# Editing a minibinder against ribosomal protein uL29

The target is large ribosomal subunit protein uL29 from Staphylococcus aureus.

Target sequence: MKAKEIRDLTTSEIEEQIKSSKEELFNLRFQLATGQLEETARIRTVRKTIARLKTVAREREIEQSKANQ

Starting binder sequence: STVEEQFDAIEDYVEDKPEELARKARKVVKELKKGDPKKILEAILDLMKSDEKRAVRLLLKYIKFLLRKLYPESGKKIIEIVEKQ

Here is the predicted structure of the unmutated complex.
């Protein structure tokens, strides 16, 4: 998921996407451990998506705090 | 090690789950590191009581894999008991 796509999400949608992406990551790590994972680069991709989601969420918290001054 | 990586995966997964579930999952990991079969089984059965049924199902996949890897004989017996629940 690209940064542009993430910015179109609401804060609630970002939090839901973080939860679902963390679950996908857990499943992928299991598949890797059991030798079932064919596309190991998927783990890195999902980790990057989670990091981007968290960054946008944090940026919005900062912006909201400034607006409430 | 690969085993330690799986313990880390479990922690990463449960860190944002309800505290009751996370506590029970961490107890299973702690008992897996100690190796007492009765305490391991007891911790797993307690985890299975959680209302977080989807999370428990995913965690049990990891736990069964770890049991087979760490304790081939006693782990097989534990898995058989767990699967009859």
């Amino acid at each position: 998921m690209k940064a542009k796509e993430i910015r179109d999400l609401t804060t609630s949608e970002i939090e839901e996407q973080i939860k679902s992406s963390k679950e996908e990551l857990f499943n992928l790590r299991f598949q890797l451990a059991t030798g079932q994972l064919e596309e190991t680069a998927r783990i890195r991709t999902v980790r990057k998506t989670i990091a981007r989601l968290k960054t946008v969420a944090r940026e919005r918290e900062i912006e909201q705090s400034k607006a409430n001054q | 090690s690969t085993v330690e990586e799986q313990f880390d995966a479990i922690e990463d997964y449960v860190e944002d789950k309800p505290e009751e579930l996370a506590r029970k999952a961490r107890k299973v990991v702690k008992e897996l590191k100690k190796g007492d079969p009765k305490k391991i089984l007891e911790a797993i059965l307690d985890l299975m009581k959680s209302d977080e049924k989807r999370a428990v199902r995913l965690l049990l996949k990891y736990i069964k894999f770890l049991l087979r890897k760490l304790y081939p004989e006693s782990g097989k017996k534990i898995i058989e008991i767990v699967e009859k629940q």

All structures and binding effects here are computed rather than measured, and only experiments could confirm them.

## Design 1: p.Tyr13Phe

With p.Tyr13Phe, predicted affinity rises slightly over the starting binder, our first reference. Tyr13, in binder helix 1, lies against the target's Glu23 and Phe26, while phenylalanine keeps only the Phe26 contact. Removing the hydroxyl may suit this aromatic neighbor, although the contacts alone do not explain the gain: binder Leu59 also leaves Phe26, and binder Tyr62 loses its hydrogen bonds to the target backbone. This design becomes the reference.

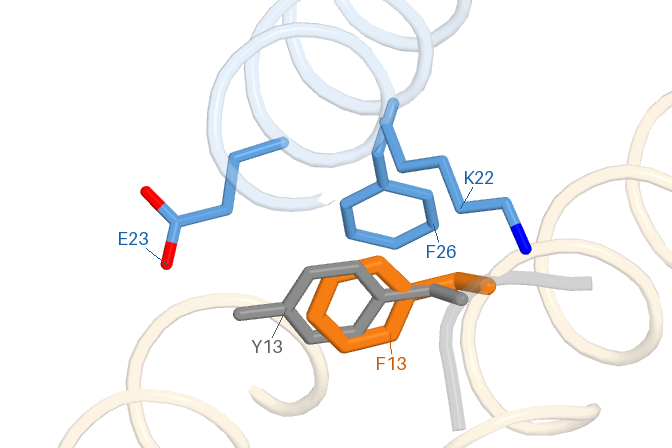
The p.Tyr13Phe edit, with the old side chain in gray, the new one in orange, and target Lys22, Glu23 and Phe26 in blue. These views use one predicted model apiece and draw its polar contacts as dashes; a bond that most other predictions lack is treated as absent in the text.

## Design 2: p.Asp8Glu + p.Ala9Trp

The pair p.Asp8Glu + p.Ala9Trp leaves predicted affinity about the same. In binder helix 1, Asp8 only grazes target Arg29, and glutamate makes no lasting contact. Ala9 rests against target Phe26 and Arg29, whereas tryptophan meets only Arg29. Other shifts may offset one another: binder Glu15 gains a salt bridge to target Lys22, for example, while binder Gln6 leaves target Ala33. Neither edit is kept.

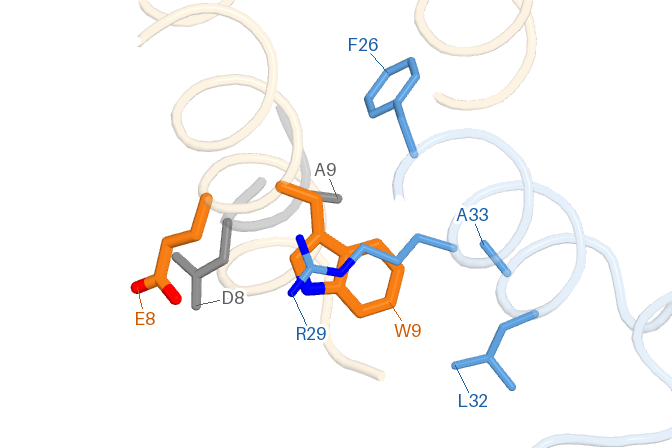
The p.Asp8Glu + p.Ala9Trp edits beside target Phe26, Arg29, Leu32 and Ala33.

## Design 3: p.Gln6Leu + p.Glu73Lys

The calculation favors p.Gln6Leu + p.Glu73Lys. Gln6, in binder helix 1, touches target Ala33, and leucine reaches target Phe30 as well. Binder Leu59 returns to target Phe26 and binder Tyr62 regains its hydrogen bonds, though binder Phe65 leaves Ala33.

Position 73, in binder helix 5, has no stable target contact with either side chain. A hydrophobic leucine on a nonpolar patch is thus a plausible explanation, but the edits are not tested separately. Both pass into the new reference.

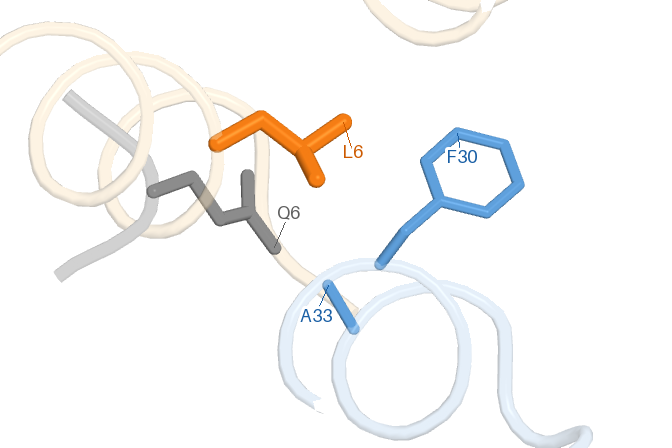
The p.Gln6Leu edit with target Phe30 and Ala33.

## Design 4: p.Leu58Met + p.Tyr62Phe

Together, p.Leu58Met + p.Tyr62Phe are predicted to be harmless, with no clear benefit. Both sit in binder helix 4. Methionine retains leucine's contacts with target Glu23 and Phe26. Phenylalanine still lies against target Phe26 and Phe30 but lacks the hydroxyl that bonds to their backbone. The ring may therefore matter more than the hydrogen bonds, unless methionine compensates for their loss. The reference is unchanged.

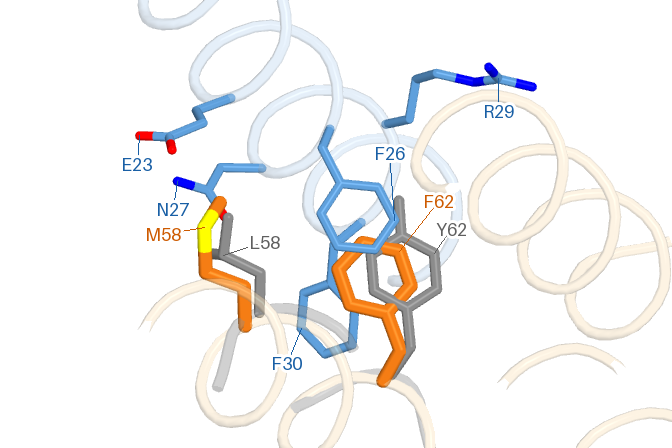
The p.Leu58Met + p.Tyr62Phe edits near target Glu23, Phe26, Asn27, Arg29 and Phe30.

## Design 5: p.Phe13Tyr

Predicted affinity falls when p.Phe13Tyr restores the original residue. In the current reference, Phe13 touches target Glu23 and Phe26. Tyrosine keeps only Phe26, and binder Asp16 stops packing against target Lys22. In design 1 it is tyrosine that reaches Glu23, so that contact does not track the preference. A cost of placing the polar hydroxyl at the interface would fit both results. Phe13 stays.

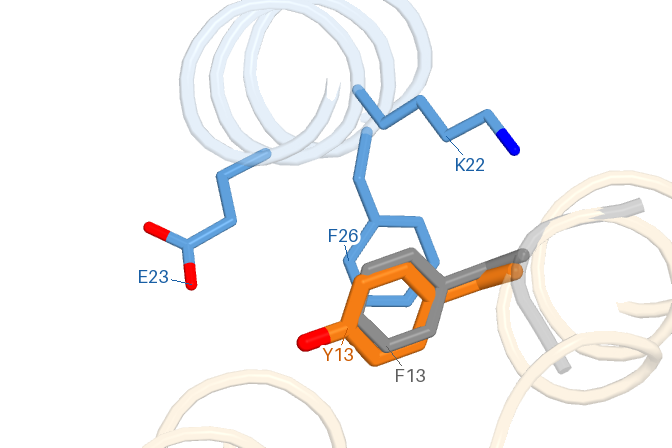
The p.Phe13Tyr edit beside target Lys22, Glu23 and Phe26.

## Design 6: p.Phe13Tyr + p.Tyr62His

The combination p.Phe13Tyr + p.Tyr62His is disfavored by the calculation. This time Tyr13 preserves the contacts with target Glu23 and Phe26. His62 still meets target Phe26 and Phe30 but loses the hydrogen bond to the Phe30 backbone. Because p.Phe13Tyr is unfavorable alone, histidine's contribution is unclear. Both edits are dropped.

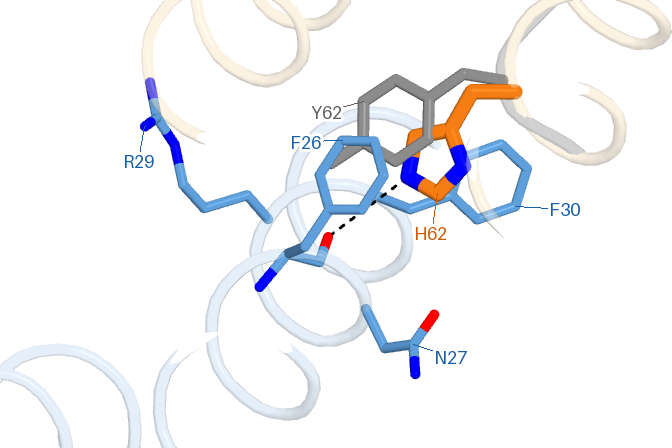
The p.Tyr62His edit with target Phe26, Asn27, Arg29 and Phe30.

## Design 7: p.Arg54Asp

The edit p.Arg54Asp is predicted to be harmful. Arg54, in binder helix 4, lies along target Glu23 and forms a salt bridge with it. Aspartate scarcely reaches that residue and shares its negative charge, so the loss probably reflects both poorer packing and lost attraction. The reference keeps Arg54.

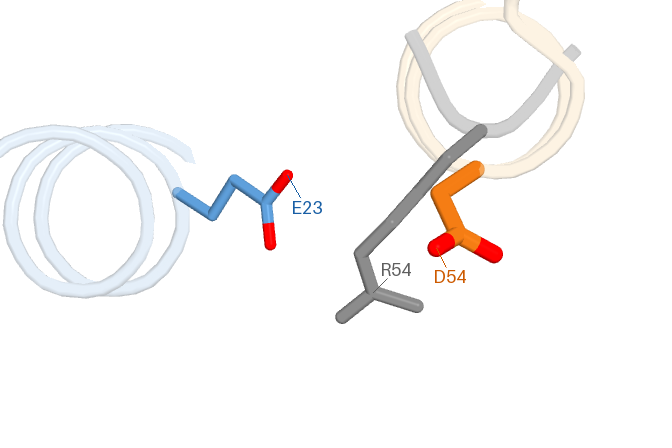
The p.Arg54Asp edit and target Glu23.

## Design 8: p.Phe65Leu

Predicted affinity is lower with p.Phe65Leu. At this position in binder helix 4, either side chain contacts target Phe30 and Thr34. However, binder Leu6 loses Phe30, and binder Asp16 no longer packs against target Lys22. The larger aromatic ring may fill the site better and help hold neighboring contacts in place. Phe65 remains.

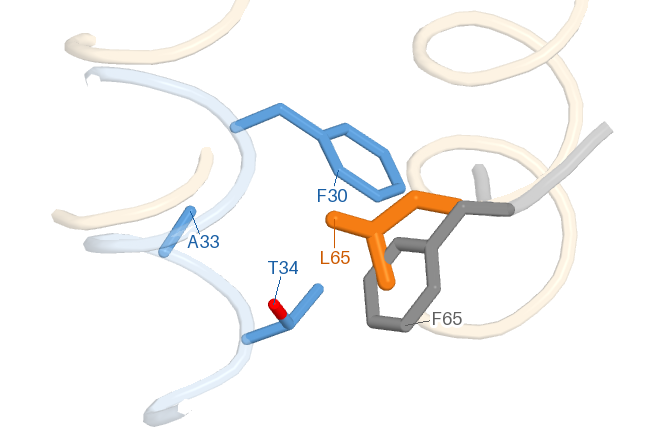
The p.Phe65Leu edit near target Phe30, Ala33 and Thr34.

## Design 9: p.Leu58Val

With p.Leu58Val, predicted affinity falls sharply. Leu58 sits against target Glu23 and Phe26, but the valine design cannot be placed reliably on the target, so its contacts are unknown. Valine is shorter and branches next to the backbone, which suits helices poorly. Either feature could matter, and both fit the tolerance of methionine in design 4. The edit is discarded.

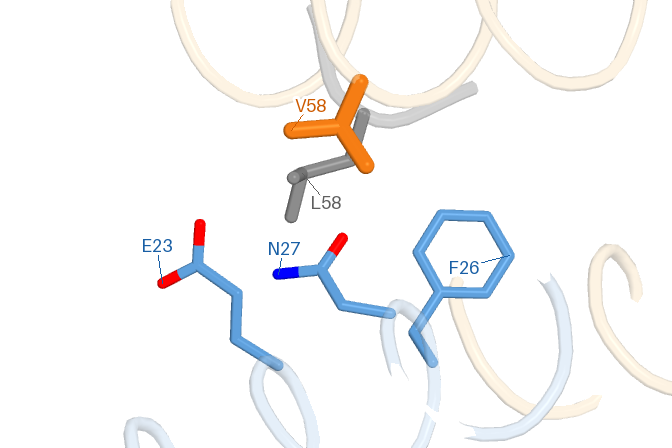
The p.Leu58Val edit with target Glu23, Phe26 and Asn27.

## Design 10: p.Ser1Phe

The calculation strongly disfavors p.Ser1Phe. Ser1, at the binder's N-terminus, has no persistent target contact, whereas phenylalanine reaches target Ala33. Meanwhile binder Leu6 leaves target Phe30, and binder Arg54 loses its packing against target Glu23 and approaches the target's positive Lys19. The new contact may shift the binder at the expense of more useful ones. Ser1 is retained.

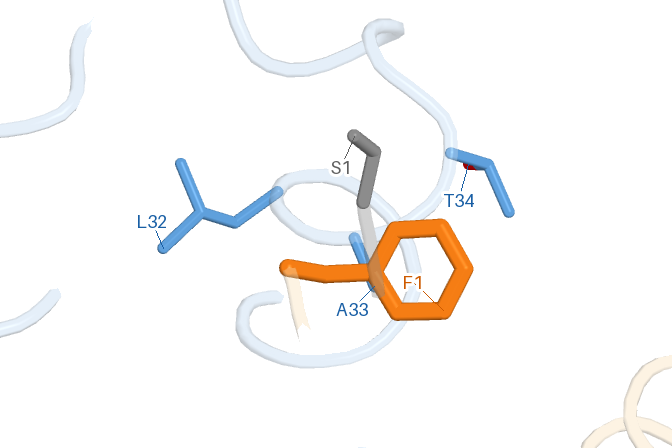
The p.Ser1Phe edit beside target Leu32, Ala33 and Thr34.

## Design 11: p.Arg54Tyr

The edit p.Arg54Tyr lowers predicted affinity. Tyrosine rests against target Glu23 as arginine does, but it is uncharged and forms no salt bridge. Alongside design 7, this suggests that packing alone cannot replace the positive charge. The reference stands.

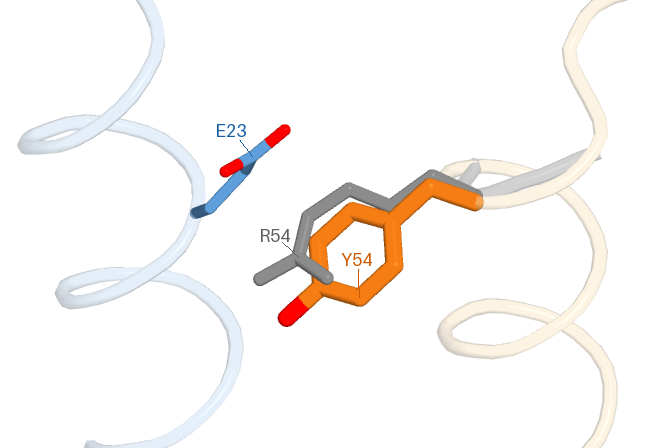
The p.Arg54Tyr edit next to target Glu23.

## Design 12: p.Arg54Lys + p.Tyr62His

Combining p.Arg54Lys + p.Tyr62His is predicted to be harmful. Lysine preserves the packing and salt bridge with target Glu23, while histidine again loses the hydrogen bond to target Phe30. Design 4 tolerates losing that bond, so histidine's smaller, more polar ring is a likelier explanation, though lysine could also contribute. Neither edit is carried forward.

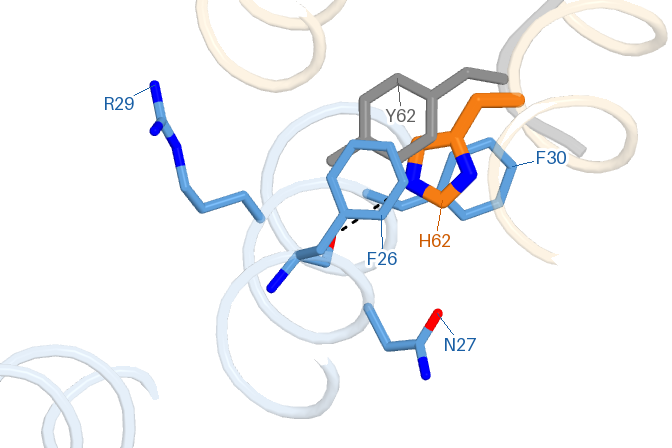
The p.Tyr62His edit among target Phe26, Asn27, Arg29 and Phe30.

## Design 13: p.Asp16Trp + p.Arg54Trp

Predicted affinity is far lower for p.Asp16Trp + p.Arg54Trp. Asp16, in a binder loop, forms a salt bridge with target Lys22; tryptophan merely lies against that lysine and the target's Lys54. The binder's Trp54 loses arginine's hold on target Glu23, and binder Leu58 leaves Glu23 too. A new salt bridge from binder Lys17 to Glu23 apparently cannot make up for replacing matched charges with bulky rings. The cost of each edit is unresolved, and both are dropped.

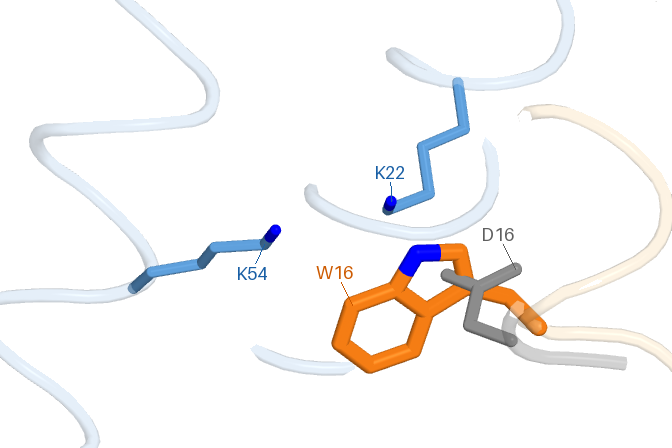
The p.Asp16Trp edit with target Lys22 and Lys54.

## Design 14: p.Ala9Gln

The edit p.Ala9Gln is disfavored by the calculation. Glutamine keeps alanine's contact with target Arg29 and loses target Phe26, but tryptophan does the same in design 2 with no net penalty. Changes elsewhere may matter more: binder Leu6 leaves target Ala33, and binder Arg54 loses its salt bridge to target Glu23, although binder Glu52 gains one with target Lys19. Ala9 stays.

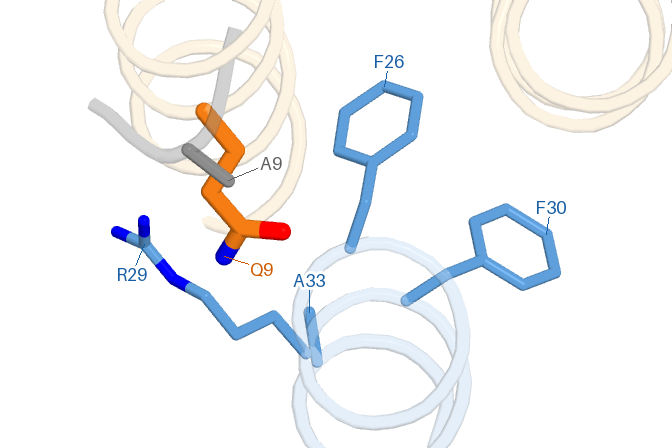
The p.Ala9Gln edit near target Phe26, Arg29, Phe30 and Ala33.

## Design 15: p.Ile10Tyr

Predicted affinity is slightly higher with p.Ile10Tyr. Ile10, in binder helix 1, sits against target Phe26, whereas tyrosine only brushes it, and binder Ala9 loses Phe26 as well. These contacts do not account for the gain. The design becomes the reference.

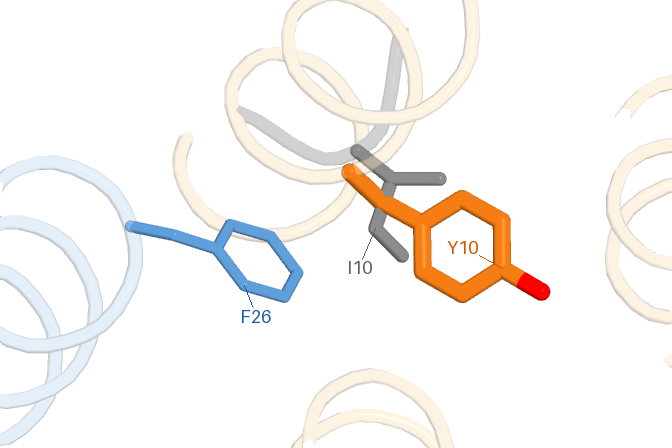
The p.Ile10Tyr edit beside target Phe26.

## The final design and what the target wants

The best design overall is design 15, carrying p.Gln6Leu + p.Ile10Tyr + p.Tyr13Phe + p.Glu73Lys. Its predicted affinity is far higher than the starting binder's, and its interface is modelled with confidence.

Final binder sequence: STVEELFDAYEDFVEDKPEELARKARKVVKELKKGDPKKILEAILDLMKSDEKRAVRLLLKYIKFLLRKLYPKSGKKIIEIVEKQ

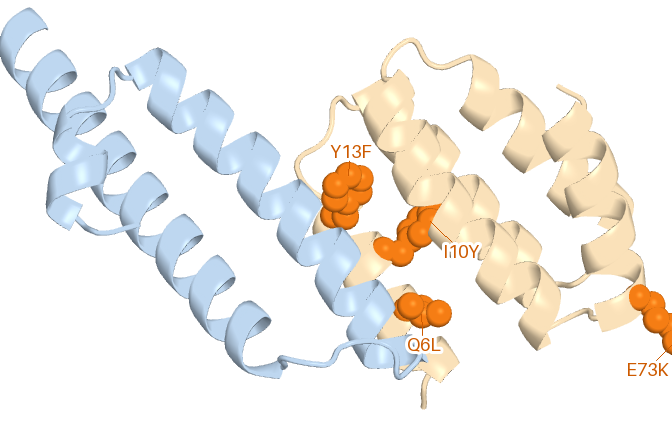
The whole final complex, with the target in pale blue, the binder in pale orange, and side chains that differ from the start as orange spheres.

The predictions favor covering target Phe26, Phe30 and Ala33 with hydrophobic side chains from binder helices 1 and 4. On the binder, this means phenylalanine over tyrosine at 13, phenylalanine over leucine at 65, and probably leucine at 6. Leu58 and Tyr62 also serve this patch, with methionine and phenylalanine tolerated as a pair. Tyrosine at 10 is slightly preferred, for unclear reasons.

Around the patch, the predictions favor complementary charges: binder Arg54 with target Glu23, and probably binder Asp16 with target Lys22. Binder Asp12 pairs with target Arg29, though it is never varied.

They disfavor valine at binder position 58, glutamine at 9, phenylalanine at 1, loss of the positive charge at 54, and possibly histidine at 62. A new contact appears to be worth little if it displaces the packing and charge pairs already there.